# Mutating a minibinder against a Glarea lozoyensis Ecp2 domain protein

The target is the Ecp2 effector protein domain-containing protein from Glarea lozoyensis.

Target sequence: MQLLTYVFGFLSVLTLVSASPFPVAETVEDYSDLPYPVSEAIFDPNGVSDVNNATIERRNKAETYCCKNIRQPWNYAWYKCGQFASIALAQTQGVVRVEAKSCARIMCWGEADIWLCNDGPHRISPNANYISSYAGDLLKDCTDVNGSGGHFTRGQKFDTDLYNVILRRGTQGCLAGLGFDCGRISHW

Starting binder: NKRAAEAAMAIFGVIKALIKKLGVDDILEKVEKIYSKFKETGDEKDLEELRKIFEELMEKLEKQ

The two are predicted to dock like this:
Amino acid sequence: MQLLTYVFGFLSVLTLVSASPFPVAETVEDYSDLPYPVSEAIFDPNGVSDVNNATIERRNKAETYCCKNIRQPWNYAWYKCGQFASIALAQTQGVVRVEAKSCARIMCWGEADIWLCNDGPHRISPNANYISSYAGDLLKDCTDVNGSGGHFTRGQKFDTDLYNVILRRGTQGCLAGLGFDCGRISHW
Amino acid sequence: NKRAAEAAMAIFGVIKALIKKLGVDDILEKVEKIYSKFKETGDEKDLEELRKIFEELMEKLEKQ
């Protein structure tokens, strides 16, 4: 009896310790609502892109699905958090690599996620700052205002090089609990 | 820790943008060293140092 009580109490204390100022304690995140299995994004600051072959006369940016036009159960991201995530990605040097037929989270801020999903049969290596322009387009085109005046974004934008970019709410937020507040960015 | 690595990259990116916007390029080398040390060691004290720099730059931006 006493040993089980101590073990149970000790485990409860351990779970409280995991609530430190770091990102929220590791939980199993469910991203089964993405179009492909999740893979890890690999950033290469010195890499050269192998997917941005469009000429000035060819547009790589294709279909955009905003807000209510997405038939996925994705939740909206707070606009200001998405804005910070887009800014962070725009400042990322080099390429980001994503495996064929997989999705990788390539940037996040608070509860906003930027995902890169590879629709093609080969690994892709687009420039991170180019992908940030897709997040910027989604923030511009796919933001709604709720009944309380809050600005929320949810969107998906396709590229003719067989990938798409998703801006949506993350399950745990990558900066939750670190004291970063995207609500302060009204004058960016 | 995967979440800490994601957070550090995001913070570093926004800090770089803030440095450019505020014209305080003199701290860029310091920030780059802190981020590089974090990537090498995973020491969360370095992540906390980046967080403090971010908060200072945000406060400076809000005063403009």

All structures and binding effects described here are computed predictions, not laboratory measurements.

## Candidate 1: E55H

What happens when E55, on binder helix 3, becomes histidine?

Result: E55H ranks about the same as the starting design, which remains the running best. A salt bridge with target R184 gives way to a hydrogen bond with the backbone of target G179, and binder L47 gains contact with target F180. Gains and losses may roughly cancel.

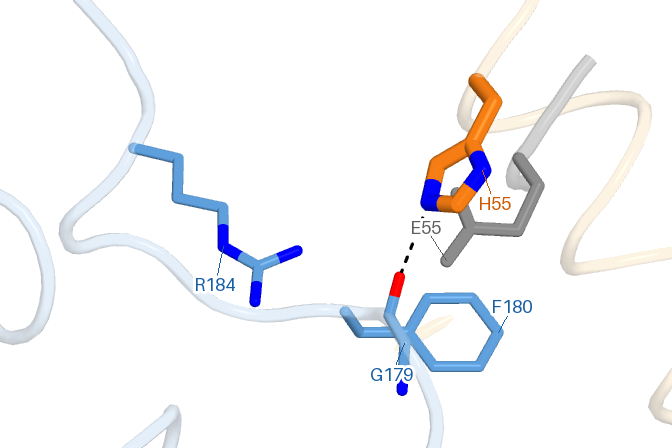
E55H near target G179, F180 and R184, with the old side chain gray, the new one orange and target residues blue. Each close-up shows one of several predicted models, with close polar atoms joined by dashes; the text goes by what most predictions agree on, which may be fewer bonds.

## Candidate 2: E6I

How does isoleucine fare in place of E6 on binder helix 1?

Result: Computed binding holds level, and E6I is not kept. Glutamate pairs with the positive charge of target R105, whereas isoleucine rests against target C174. That nonpolar contact may make up for the missing salt bridge.

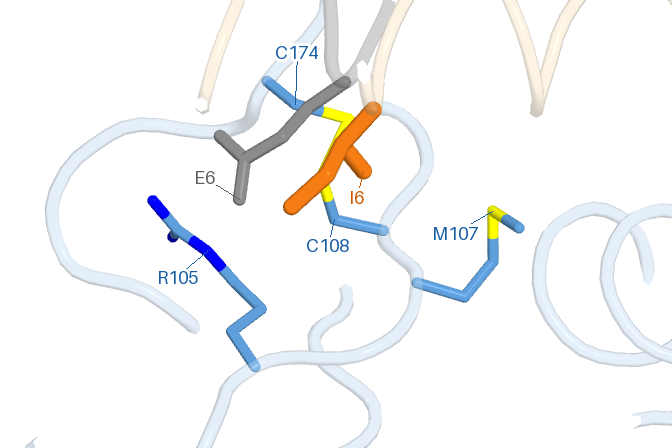
E6I beside target R105, M107, C108 and C174.

## Candidate 3: E62T

What does threonine do at E62, near the end of binder helix 3?

Result: E62T ranks far worse than the running best. Glutamate lies against target R184 and forms a salt bridge with it. With threonine, the binder docks differently and this position only grazes target Q83 and I87. A short, neutral side chain probably cannot hold the arginine.

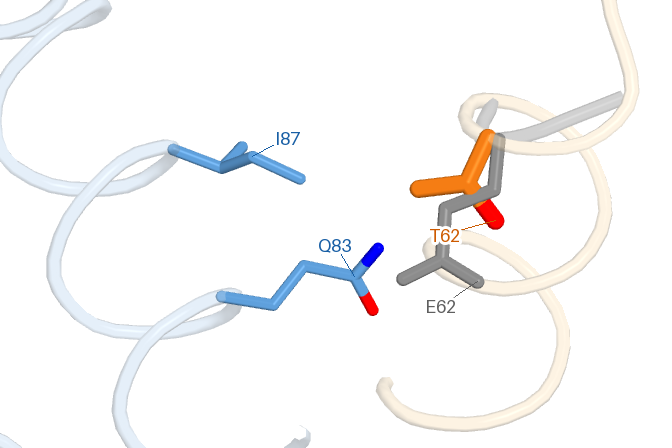
E62T near target Q83 and I87, with the old binder laid onto the new pose.

## Candidate 4: V14Y

What if V14, on binder helix 1, becomes tyrosine?

Result: Computed binding goes down sharply with V14Y. Valine nestles among the hydrophobic target residues F84, A88 and W109. Tyrosine keeps A88 and W109 but trades F84 for target A176, in a different binding pose. Its ring is likely too bulky for the original fit.

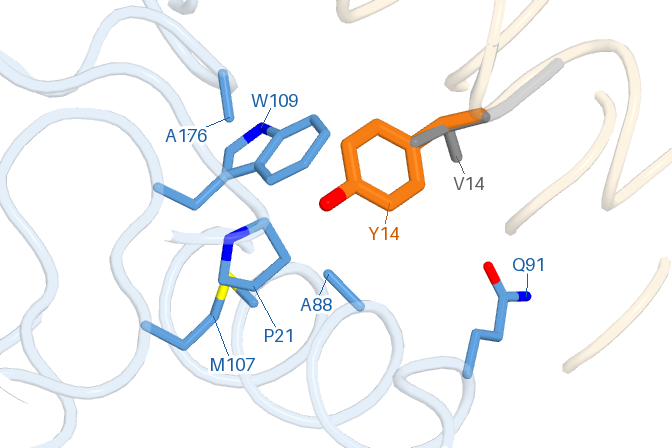
V14Y among target A88, Q91, W109 and A176, with the old binder overlaid on the new pose.

## Candidate 5: E6N

How does asparagine compare with glutamate at binder position 6?

Result: E6N ranks worse. The salt bridge with target R105 disappears, and asparagine finds no lasting partner. Binder M9 also loses target M107, and binder K20 its hydrogen bond to target Q91. Unlike isoleucine, asparagine seems to offer nothing in exchange for the charge.

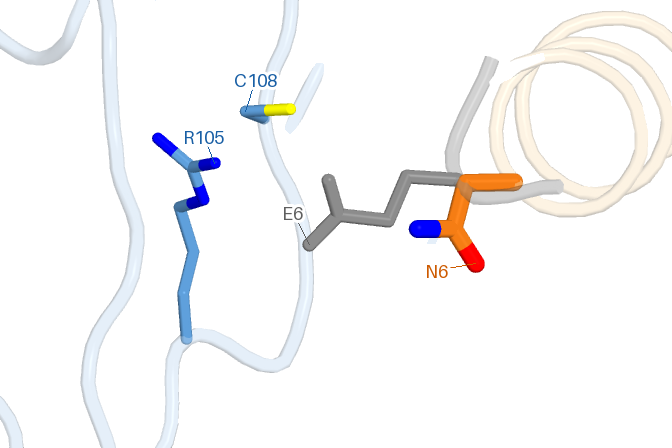
E6N beside target R105 and C108.

## Candidate 6: V14N

What follows from putting asparagine at binder position 14?

Result: V14N ranks far worse than the running best. The binder adopts another pose, with this residue against target F22 instead of F84, A88 and W109. Burying a polar amide without hydrogen-bond partners is costly, which may explain its departure from that patch.

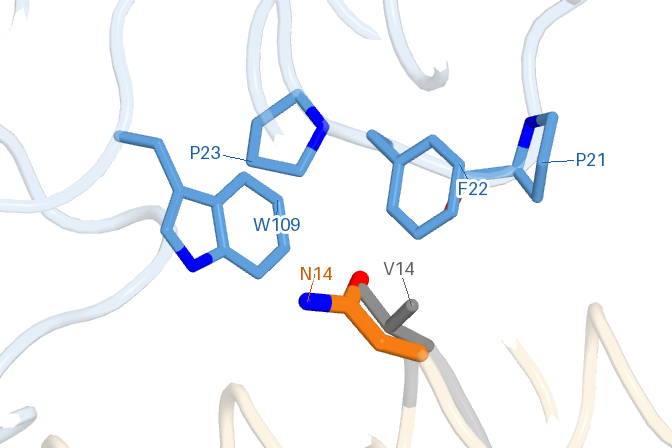
V14N with target P21, F22, P23 and W109, the old binder superimposed on the new pose.

## Candidate 7: V14S

How does the binder respond to serine in place of V14?

Result: V14S sends computed binding steeply down. Again the pose changes, and the residue leaves target F84, A88 and W109 for F22. Serine is probably too small and polar to replace valine's branched hydrocarbon.

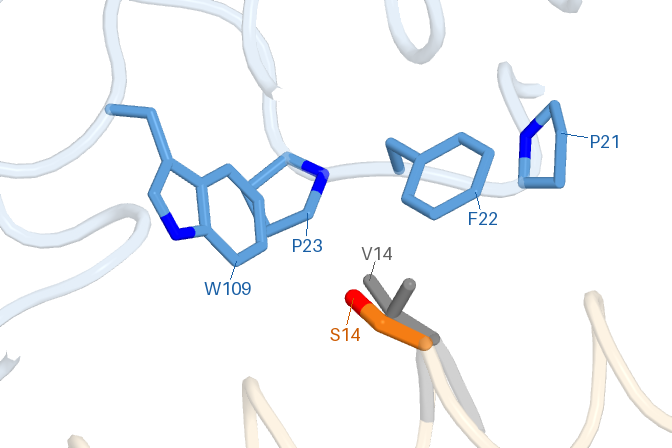
V14S with target P21, F22, P23 and W109, the old binder laid onto the new pose.

## Candidate 8: A10V

What is the effect of valine at A10 on binder helix 1?

Result: A10V ranks far worse. Alanine sits against target W109. Valine touches target M107 as well, but the binder shifts, breaking the bridge from its E6 to target R105 and the contacts of its A7 and M9 with target L175 and M107. There appears to be little room for more than a methyl group.

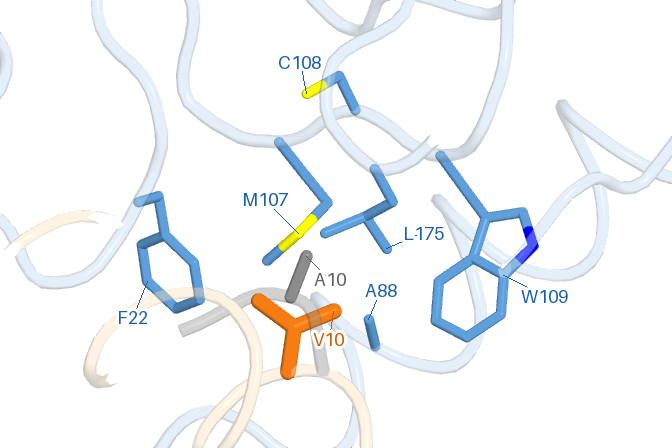
A10V among target M107, C108, W109 and L175.

## Candidate 9: G13I

What happens when G13, on binder helix 1, becomes isoleucine?

Result: Computed binding goes down with G13I. Glycine only brushes target A88 and Q91, while isoleucine presses against both and against I87. Although other contacts form around target L175 and A176, binder E6 loses target R105, and binder M9 loses target F43 and M107. The added bulk may unsettle neighboring turns of the helix.

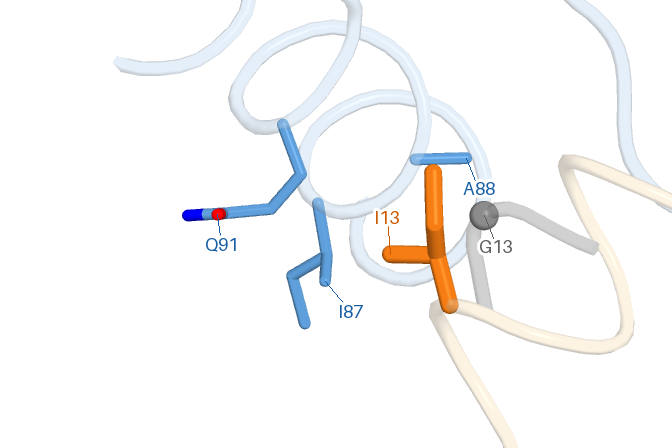
G13I facing target I87, A88 and Q91.

## Candidate 10: L61Y

How does tyrosine fare in place of L61 on binder helix 3?

Result: L61Y ranks better and becomes the running best. Leucine touches target W188, while tyrosine spans both W188 and I185. Binder F38, E44 and L47 also pick up target F22, P21 and F180, respectively, though binder A7 and M9 lose some packing. The broader aromatic side chain plausibly covers this hydrophobic surface more fully.

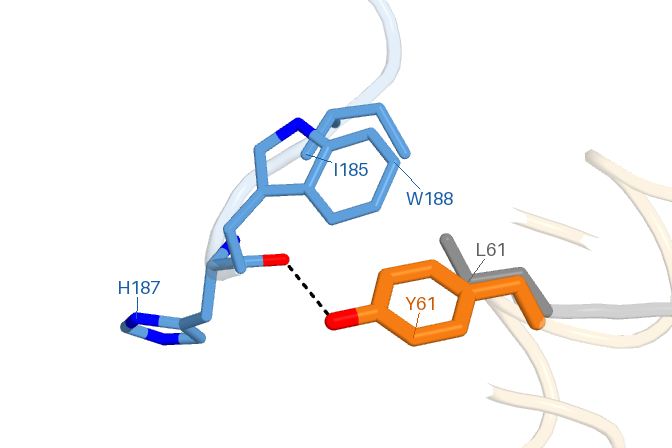
L61Y beside target I185, H187 and W188.

## Candidate 11: A10V

What does valine at position 10 do in a binder carrying L61Y?

Result: A10V ranks far worse than the new running best. Valine keeps target W109 and adds F22, but the binder moves, and its I11 and K16 stop packing against target L175 and Q91. A shift in both backgrounds supports the idea that this position is cramped.

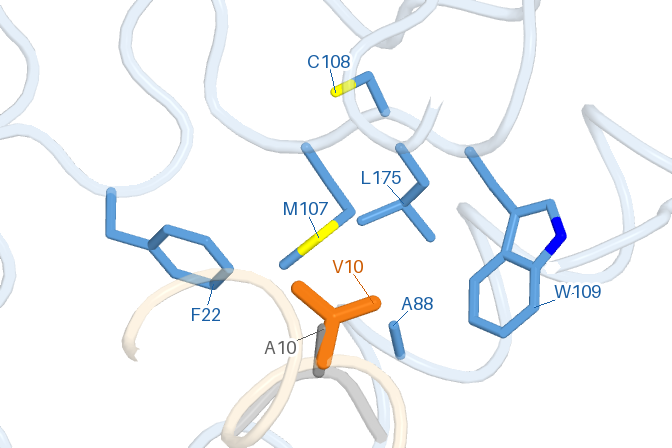
A10V near target F22, M107, W109 and L175, with the old binder overlaid on the new pose.

## Candidate 12: V14I

What if binder V14 becomes isoleucine?

Result: V14I leaves computed binding essentially unchanged, so valine stays. Isoleucine retains target F84, A88 and W109 and also reaches I87, while contacts elsewhere come and go. The patch seems to accept either compact, branched hydrocarbon.

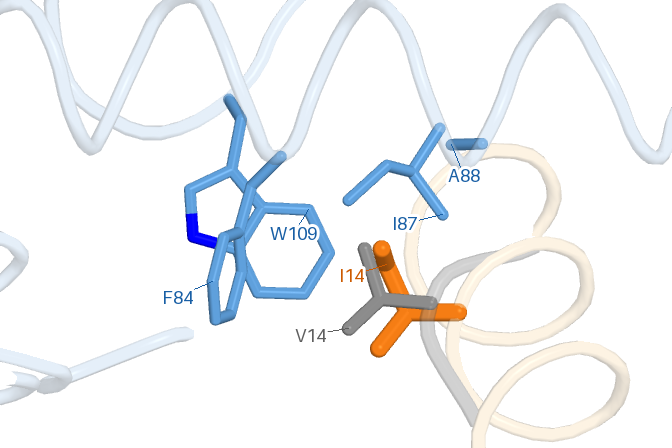
V14I among target F84, I87, A88 and W109.

## Candidate 13: E55R

What comes of reversing the charge at binder position 55?

Result: Computed binding goes up, and E55R joins L61Y in the running best. In this background glutamate only skims target G179 and R184, and arginine makes no stable contact, so direct contacts do not explain the gain. The pose shifts: binder R3 meets target G173 and L175, and binder A7 regains L175, while binder I11 leaves target L175 and F180. The benefit may come indirectly from this reseating.

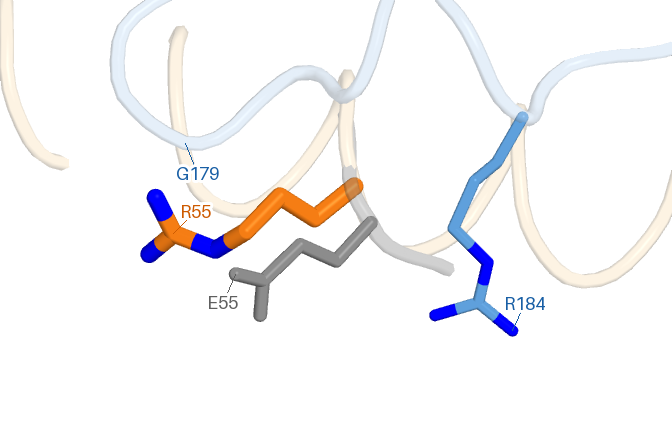
E55R with target G179 and R184.

## Candidate 14: V14W

How does tryptophan compare with valine at binder position 14?

Result: V14W ranks far worse. Tryptophan keeps valine's partners, adds target I87 and hydrogen-bonds to the backbone of target F84. However, binder R3, E6 and A17 lose target G173, C108 and W188, respectively. The large ring probably makes its own contacts at the expense of the rest of helix 1.

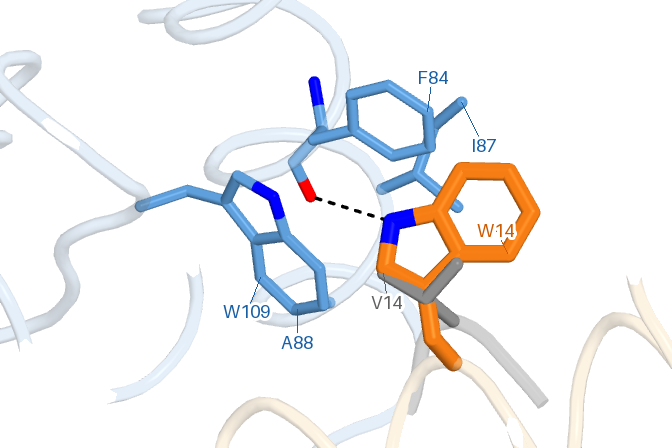
V14W among target F84, I87, A88 and W109.

## Candidate 15: A4M

What does methionine do at A4, near the start of binder helix 1?

Result: A4M ranks level with the running best and is not carried forward. Alanine and methionine alike make only glancing contact with target L175, so the extra length apparently adds little.

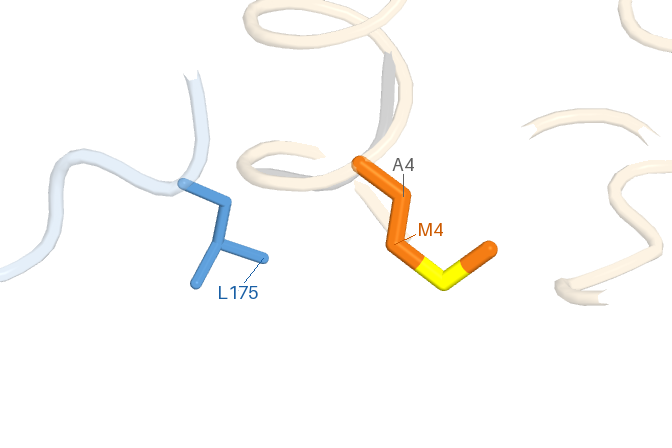
A4M near target L175.

## What does this target want from a binder?

The best design overall carries L61Y and E55R. It ranks far better than the start, and its interface is predicted with confidence.

Final binder: NKRAAEAAMAIFGVIKALIKKLGVDDILEKVEKIYSKFKETGDEKDLEELRKIFRELMEKYEKQ

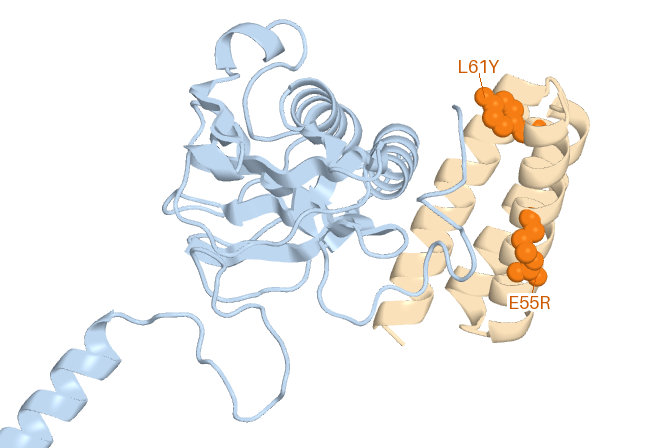
The final complex, with the target pale blue, the binder pale orange and the side chains from E55R and L61Y as orange spheres.

The predictions favor a close hydrophobic fit around target F84, A88 and W109, supplied by binder A10, I11 and V14 on helix 1 and F54 and M58 on helix 3. Position 10 favors alanine over valine, and position 14 suits valine or isoleucine. Target W188 is covered by binder A17, L18, K21 and Y61, with tyrosine preferred to leucine at 61.

Around this core, binder K2 and E6 form modelled salt bridges with target E40 and R105, and binder K16 and K20 hydrogen-bond to target Q91. Binder position 6 accepts glutamate or isoleucine. Arginine is favored at 55, though it has no steady partner and is tested only alongside Y61.

The predictions argue against polar or aromatic residues at binder position 14, added bulk at 10 or 13, asparagine at 6 and threonine at 62. Above all, they favor keeping helix 1 seated along its length over adding contacts at any single position.